Biochemist: The target is an aromatic ring hydroxylase from Spirochaetota, possibly just one domain: MAMASDQDIEDALYDVIDPELNMNIVDLGLVYRTHVAEGNIAEVDFTLTYPGCPLGDSIAADIVAQIKKQTDVTEVRANIVWHPPWSHEMMSENARLLMGYPI

The starting binder is a nanobody: EVQLVESGGGLVQPGGSLRLSCAASGRTDTIRTMAWFRQAPGQEREFVAGILWRNGGTLYADSVRGRFTNSRDNSKNTLYLQMNSLRAEDTAVYYCAAATRLILGENASWEDFAYWGQGTLVTVSS

Structure prediction before any mutation:
């Protein structure tokens, strides 16, 4: 039974959009870790731009939906994590340019 | 099938600077994350800095923020670490590491990285 590739997981995450910033969570630097575990289980650790952000559950649900839609994983575990605190340096170079941060 | 080779270590006085290089070869198209770790005698290997290879998102350990700068040269598949304002506690063997998946976190375990260089020694001493 073939396991989903790491690239398949990353590709799915590019379709998960932060609705406040209207940008995918990979370019925003919100994805801290991906892993395809034994049993073809996708694990994703992600964060938010600040600790009081109300979007955690909706982004987690979208992570699960997109990975399940685009891959044959048996389960998706989307975990919100807070360390290290997010900073704009974690954004891609393109995202920093679009939002007016130093490159 | 990814090979990593570090260079640039040496002996330097406190307050000095060194630039480390990590040249990647082999299946470099599979690299998604690169990082620097260091290990002092009698201590565990600790994260120093990481970079998402394709898009440039970066993270520094608090102990080096403001003094060390991570950068990459895509044309040479090379990761650099510019180390300024060096202190005695920076003395360690510095390792380059690579992973084929996204890992950008200060708490990322060294066990998450599949490929490692041989290490380069940095000694900061008067």
């Amino acid at each position: 039974m073939a396991m989903a590739s790491d690239q398949d997981i990353e590709d799915a995450l590019y379709d998960v959009i932060d609705p406040e910033l209207n940008m995918n969570i990979v370019d925003l630097g919100l994805v801290y870790r991906t892993h395809v575990a034994e049993g073809n289980i996708a694990e994703v650790d992600f964060t938010l731009t600040y600790p009081g952000c109300p979007l955690g559950d909706s982004i987690a649900a979208d992570i699960v939906a997109q990975i399940k839609k685009q891959t044959d994983v048996t389960e998706v575990r989307a975990n919100i994590v807070w360390h290290p605190p997010w900073s704009h340096e974690m954004m891609s170079e393109n995202a920093r340019l679009l939002m007016g941060y130093p490159i | 099938e990814v090979q990593l080779v570090e260079s640039g270590g040496g002996l330097v006085q406190p307050g000095g600077s060194l630039r480390l290089s990590c040249a990647a070869s082999g299946r470099t198209d599979t690299i998604r994350t690169m990082a620097w770790f260091r290990q002092a005698p009698g201590q565990e290997r600790e994260f120093v800095a990481g970079i998402l290879w394709r898009n440039g998102g970066t993270l520094y350990a608090d102990s080096v923020r403001g003094r060390f700068t991570n950068s990459r040269d895509n044309s040479k598949n090379t990761l650099y670490l510019q180390m300024n304002s060096l202190r005695a506690e920076d003395t360690a063997v510095y390792y380059c590491a690579a992973a084929t998946r996204l890992i950008l976190g200060e708490n990322a375990s060294w066990e998450d990285f599949a490929y490692w260089g041989q290490g380069t020694l940095v000694t900061v001493s008067s």

Where does it sit?

Structural biologist: Across the target's Asp6–Tyr14 helix, Tyr32–His35 strand and His83–Arg96 stretch, numbering each chain sequentially. Every structure and binding effect here is computed, not measured.

Biochemist: Which way does affinity move with p.Arg54Gln in CDR2?

Structural biologist: Downward, in the prediction. Arginine grazes the target's Gln7 and Glu10; glutamine makes no lasting contact. Positive charge probably suits this acidic helix.

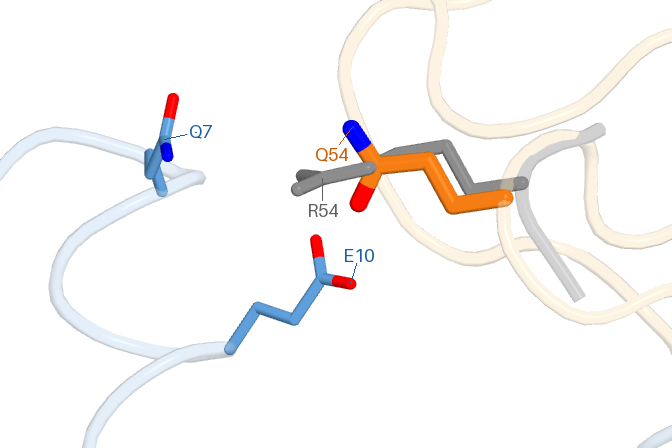
The p.Arg54Gln swap near Gln7 and Glu10, with the old side chain gray, the new orange and target residues blue. The close-ups each come from a single predicted structure, whose polar contacts are dashed; the discussion ignores those that don't recur across predictions.

Biochemist: Would p.Arg101Tyr + p.Leu104Phe in CDR3 tighten or loosen the grip?

Structural biologist: Loosen it, as modelled. Tyrosine keeps the target's Asp6 but loses His35 and a hydrogen bond to Thr34's backbone. Phenylalanine adds packing against target Tyr32. Neither swap can be blamed alone.

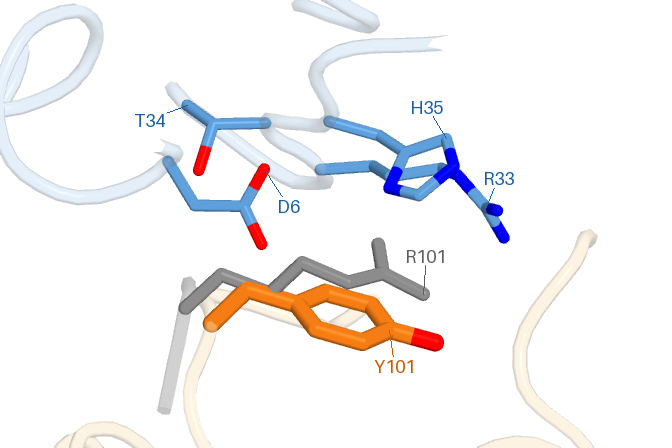
The p.Arg101Tyr swap with target Asp6, Arg33, Thr34 and His35.

Biochemist: Would p.Ile103Leu in CDR3 count as affinity-maturing?

Structural biologist: Yes, predicted affinity matures, making this mutant the incumbent. The contacts don't explain it: isoleucine brushes target Tyr32 and Arg33, leucine only Tyr32, and binder Asp112 loses its salt bridge to Arg33.

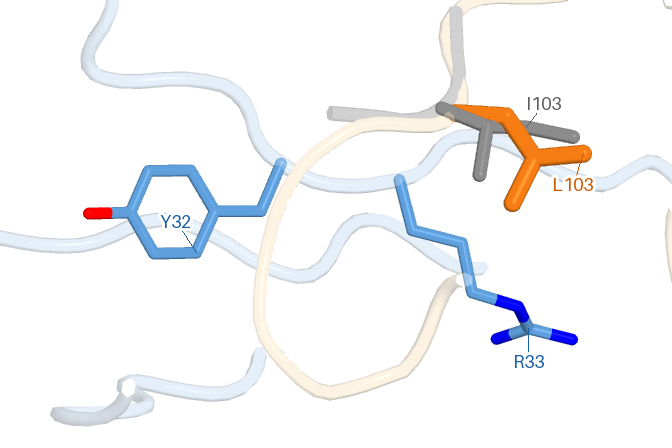
The p.Ile103Leu swap beside target Tyr32 and Arg33.

Biochemist: Is p.Gly57Asp in CDR2 expected to increase affinity?

Structural biologist: No, a large decrease is expected. Glycine lies lightly against the target's Glu89–Ser92. Aspartate meets Met90 and bonds to Ser92's backbone, but binder Asn55 and Thr58 lose their backbone hydrogen bonds to Glu93 and Glu89. A side chain seems to displace the loop.

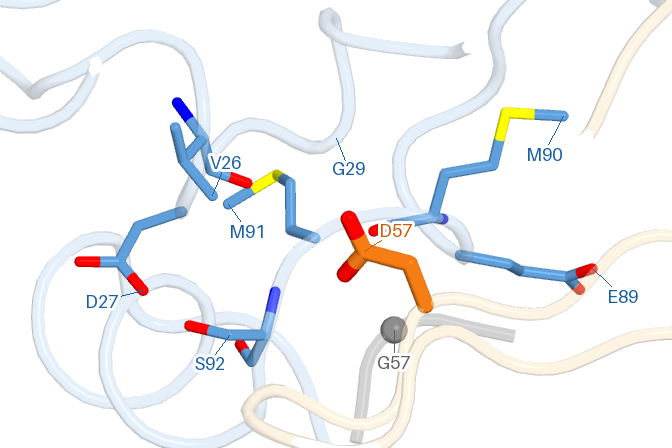
The p.Gly57Asp swap near target Asp27 and Glu89–Ser92.

Biochemist: Does p.Arg54Thr + p.Leu59Phe, both in CDR2, improve complementarity?

Structural biologist: No, predicted binding worsens sharply. Position 54 trades faint contact with target Gln7 for Glu10, while phenylalanine keeps leucine's contact with Met90 but loses Pro84. Lost charge, added bulk or both could be responsible.

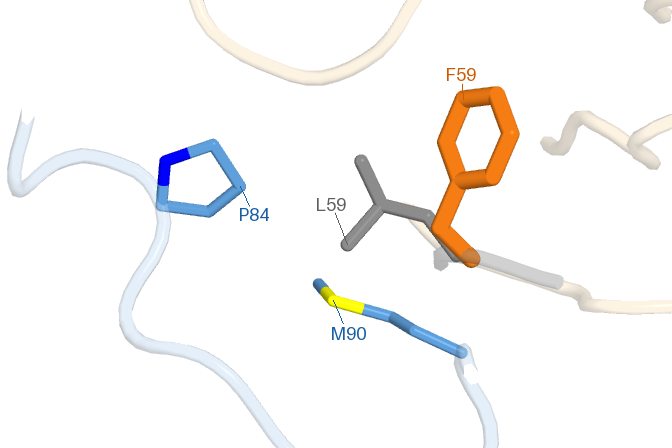
The p.Leu59Phe swap with target Pro84 and Met90.

Biochemist: Where does affinity go with p.Arg32Ser in CDR1 + p.Ala108Ile in CDR3?

Structural biologist: Upward, by prediction, and both carry forward. Serine replaces arginine's bonds to target Gln7 and Glu10 with a hydrogen bond to Glu10. Binder Arg54 now forms a salt bridge with Asp11 and rests against Tyr14, which also hydrogen-bonds to binder Asn55. Serine may make room, but Ile108 could contribute despite, like alanine, lacking stable target contact.

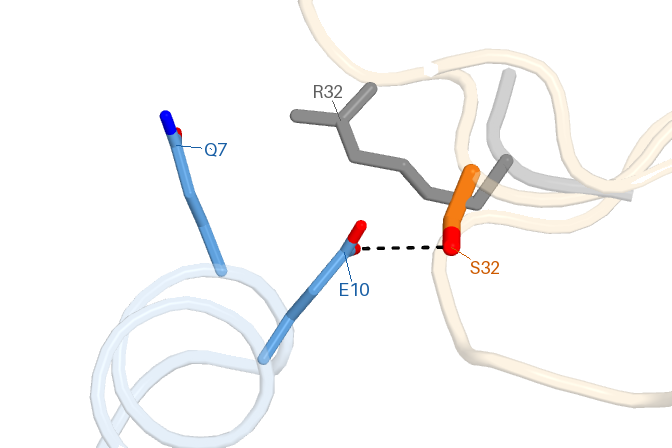
The p.Arg32Ser swap beside target Gln7 and Glu10.

Biochemist: Would p.Arg101His strengthen or weaken the hold?

Structural biologist: Likely neither, in the model, so arginine stays. Histidine still lies against target Asp6 and Thr34. Losing the hydrogen bond to Thr34's backbone may be offset by less repulsion from Arg33.

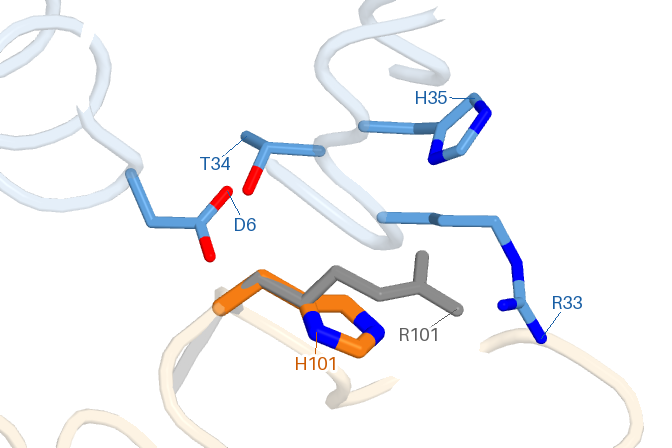
The p.Arg101His swap among target Asp6, Arg33, Thr34 and His35.

Biochemist: Is p.Leu52Phe in CDR2 + p.Asn107Gly in CDR3 a maturing change?

Structural biologist: No, it erodes predicted affinity. Leucine skims target Val26, phenylalanine Val31 and Met90; position 107 has no lasting contact either way. Binder Asn55 loses Tyr14, and Leu104 loses Gly29 and Met90. The ring may crowd its neighbours, or glycine may slacken CDR3.

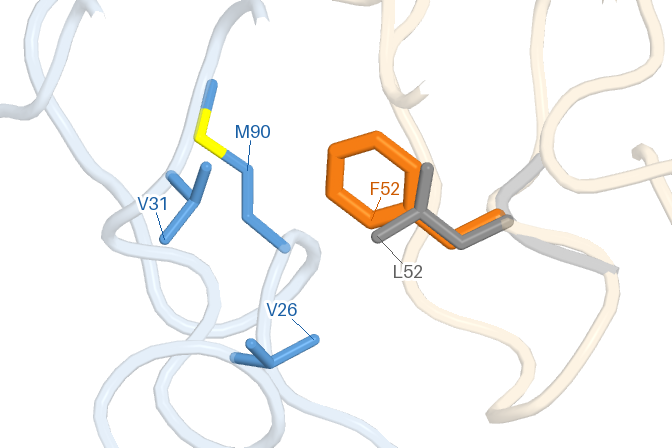
The p.Leu52Phe swap near target Val26, Val31 and Met90.

Biochemist: Should we expect higher affinity from p.Leu102Asn in CDR3?

Structural biologist: No, a steep drop is expected. Leucine nestles among the target's Glu10, Val26, Val31 and Thr34. Asparagine keeps the backbone bonds and contact with Thr34 but leaves the rest. It is probably too polar for this largely hydrophobic pocket.

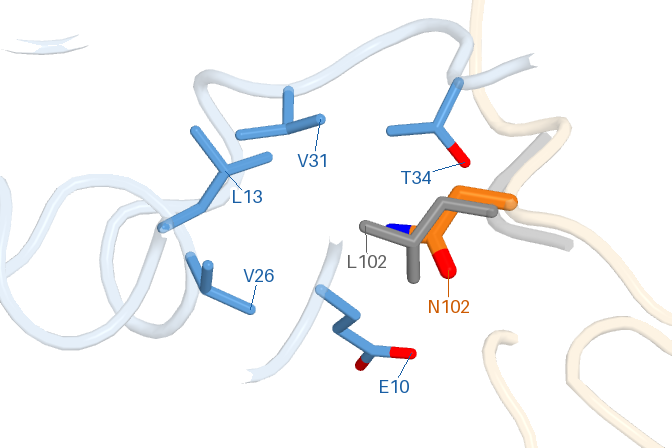
The p.Leu102Asn swap among target Glu10, Leu13, Val26, Val31 and Thr34.

Biochemist: Does p.Arg54Ile improve the fit?

Structural biologist: No, modelled binding is much worse. The salt bridge to target Asp11 disappears, isoleucine only brushes Glu10 and Tyr14, and binder Asn55 loses its hydrogen bonds to Tyr14 and Val26. Arginine's reach and charge both appear useful.

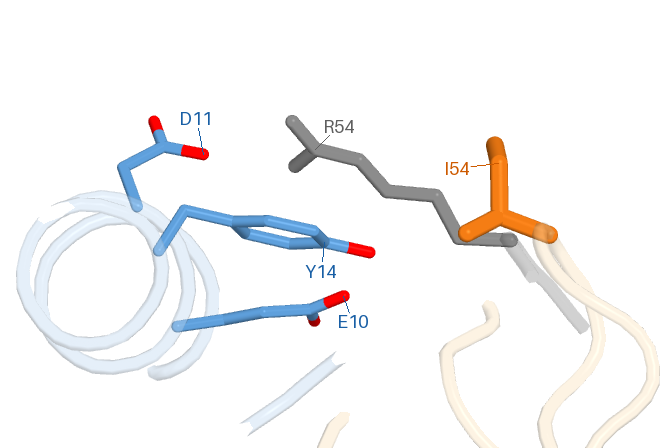
The p.Arg54Ile swap with target Glu10, Asp11 and Tyr14.

Biochemist: Which direction does affinity take with p.Gly105Glu in CDR3?

Structural biologist: Predicted affinity stays put, and glycine remains. Glutamate gains packing against target Tyr32 and Arg33 and a salt bridge to the latter. But it loses glycine's backbone bond to Tyr32 and approaches negatively charged Asp45, plausibly cancelling the benefit.

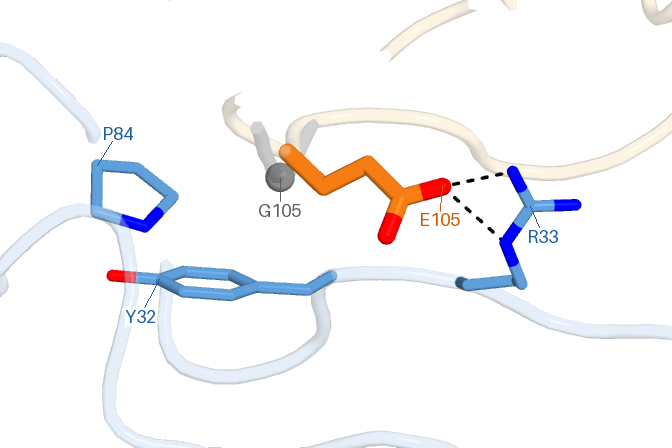
The p.Gly105Glu swap near target Tyr32, Arg33 and Pro84.

Biochemist: Would p.Thr100Tyr in CDR3 tighten or loosen the grip?

Structural biologist: The model says loosen it. Threonine hydrogen-bonds to target Asp6, whereas tyrosine merely leans against it. A compact hydroxyl side chain seems better placed for that carboxylate.

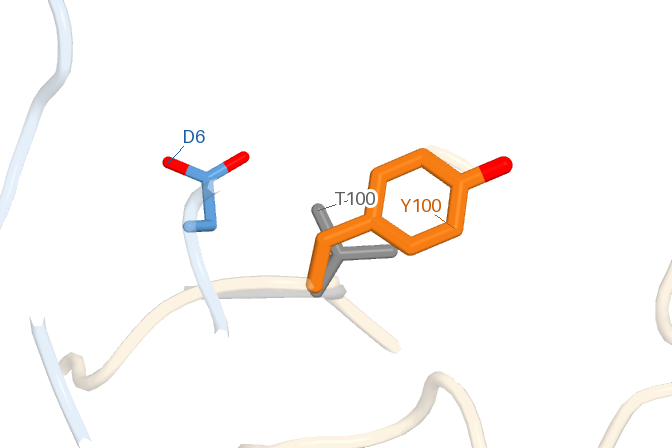
The p.Thr100Tyr swap beside target Asp6.

Biochemist: Would p.Leu102Met + p.Glu106Gly in CDR3 mature affinity?

Structural biologist: Yes, as predicted, and this mutant becomes the incumbent. Methionine preserves leucine's pocket contacts. Glycine exchanges glutamate's packing against target His83 for a backbone hydrogen bond to it, while binder Leu103 and Asn107 engage Arg33. The loop may settle more snugly, though neither swap is isolated.

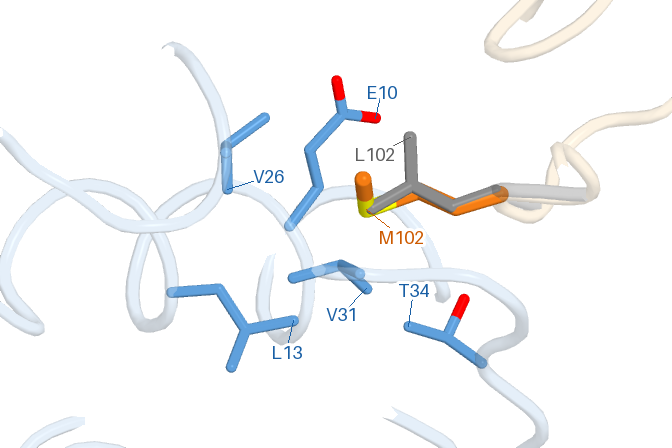
The p.Leu102Met swap among target Glu10, Leu13, Val26, Val31 and Thr34.

Biochemist: Is an increase expected from p.Gly57Asp + p.Leu59Gly?

Structural biologist: No, a decrease is expected. Aspartate again bonds to target Ser92's backbone, and glycine forfeits leucine's light contact with Pro84 and Met90. Binder Thr58, Tyr60 and Arg65 all release Glu89, again suggesting a displaced loop.

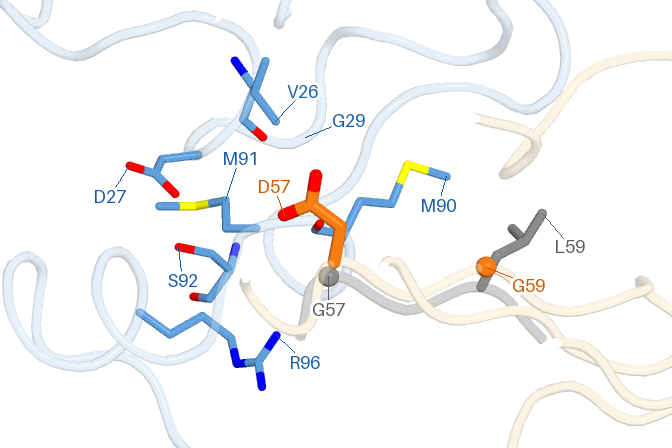
The p.Gly57Asp + p.Leu59Gly swaps near target Asp27, Met90, Ser92 and Arg96.

Biochemist: Does p.Gly56Glu in CDR2 + p.Leu103Ser improve complementarity?

Structural biologist: No, computed binding falls substantially. Glycine sits close to target Glu93; glutamate finds no stable partner, and CDR2's backbone bonds to Glu89 and Glu93 vanish. Serine gives up leucine's packing against Arg33. Charge repulsion and lost hydrophobic contact could both matter.

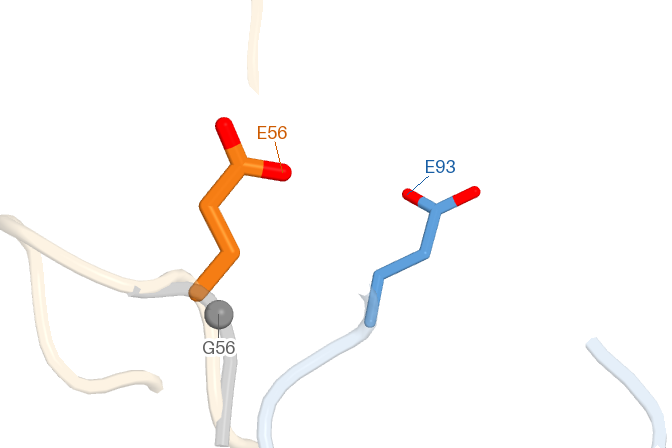
The p.Gly56Glu swap near target Glu93.

Biochemist: Which way does affinity move with p.Thr58Ser in CDR2 + p.Arg101Thr?

Structural biologist: Essentially nowhere, by prediction, so the incumbent stands. Serine retains the backbone bond to target Glu89 and adds one to Met90. Thr101 keeps Asp6 and Thr34, shedding both the hydrogen bond to Thr34 and the like charge beside Arg33, much as histidine does.

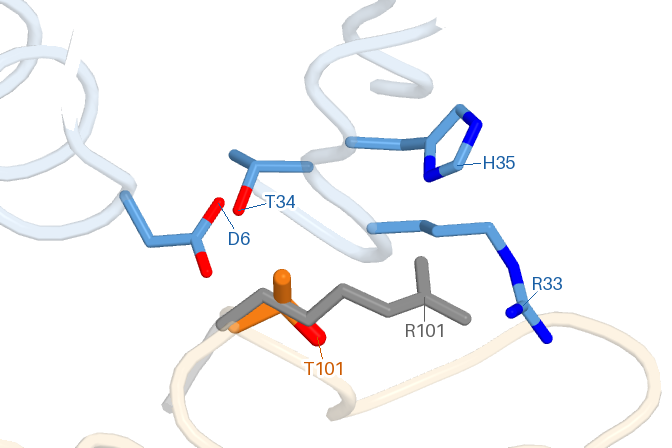
The p.Arg101Thr swap with target Asp6, Arg33, Thr34 and His35.

Biochemist: Which design comes out best?

Structural biologist: The one carrying p.Arg32Ser + p.Ile103Leu + p.Ala108Ile + p.Leu102Met + p.Glu106Gly, predicted to bind far better than the start, with a confidently modelled interface: EVQLVESGGGLVQPGGSLRLSCAASGRTDTISTMAWFRQAPGQEREFVAGILWRNGGTLYADSVRGRFTNSRDNSKNTLYLQMNSLRAEDTAVYYCAAATRMLLGGNISWEDFAYWGQGTLVTVSS

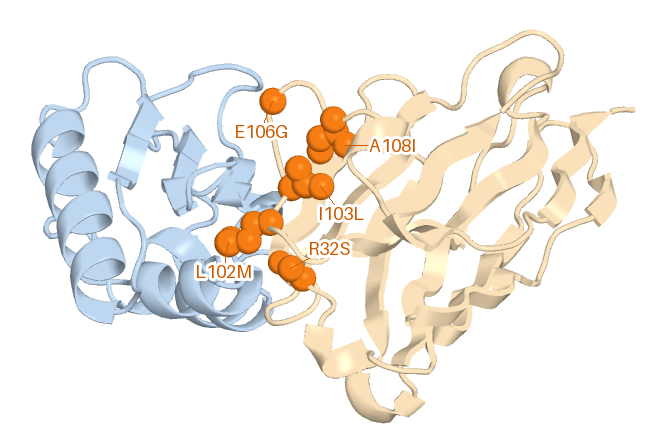
The final complex, target pale blue and binder pale orange, with changed side chains as orange spheres.

Biochemist: What does this target want from a binder?

Structural biologist: Against its acidic helix, the predictions favor binder Arg54 reaching Asp11 and Tyr14, with small hydroxyl residues at 32 and 100 for Glu10 and Asp6. At its strand, they favor CDR3 backbone pairing, leucine or methionine at 102 in the Val26–Val31 pocket, and leucine at 103. Glycine at 106 accompanies a gain, while 101 accepts arginine, histidine or, apparently, threonine.

Against target Glu89–Glu93, they favor binder glycines at 56 and 57, preserving backbone bonds from Asn55 and Thr58, alongside salt bridges from framework Arg65 and Arg72. They disfavor losing Arg54, making 102 polar, acidic residues at 56 or 57, and tyrosine at 100. Aromatics at 52, 59, 101 and 104 are also suspect, though each appears only alongside another swap.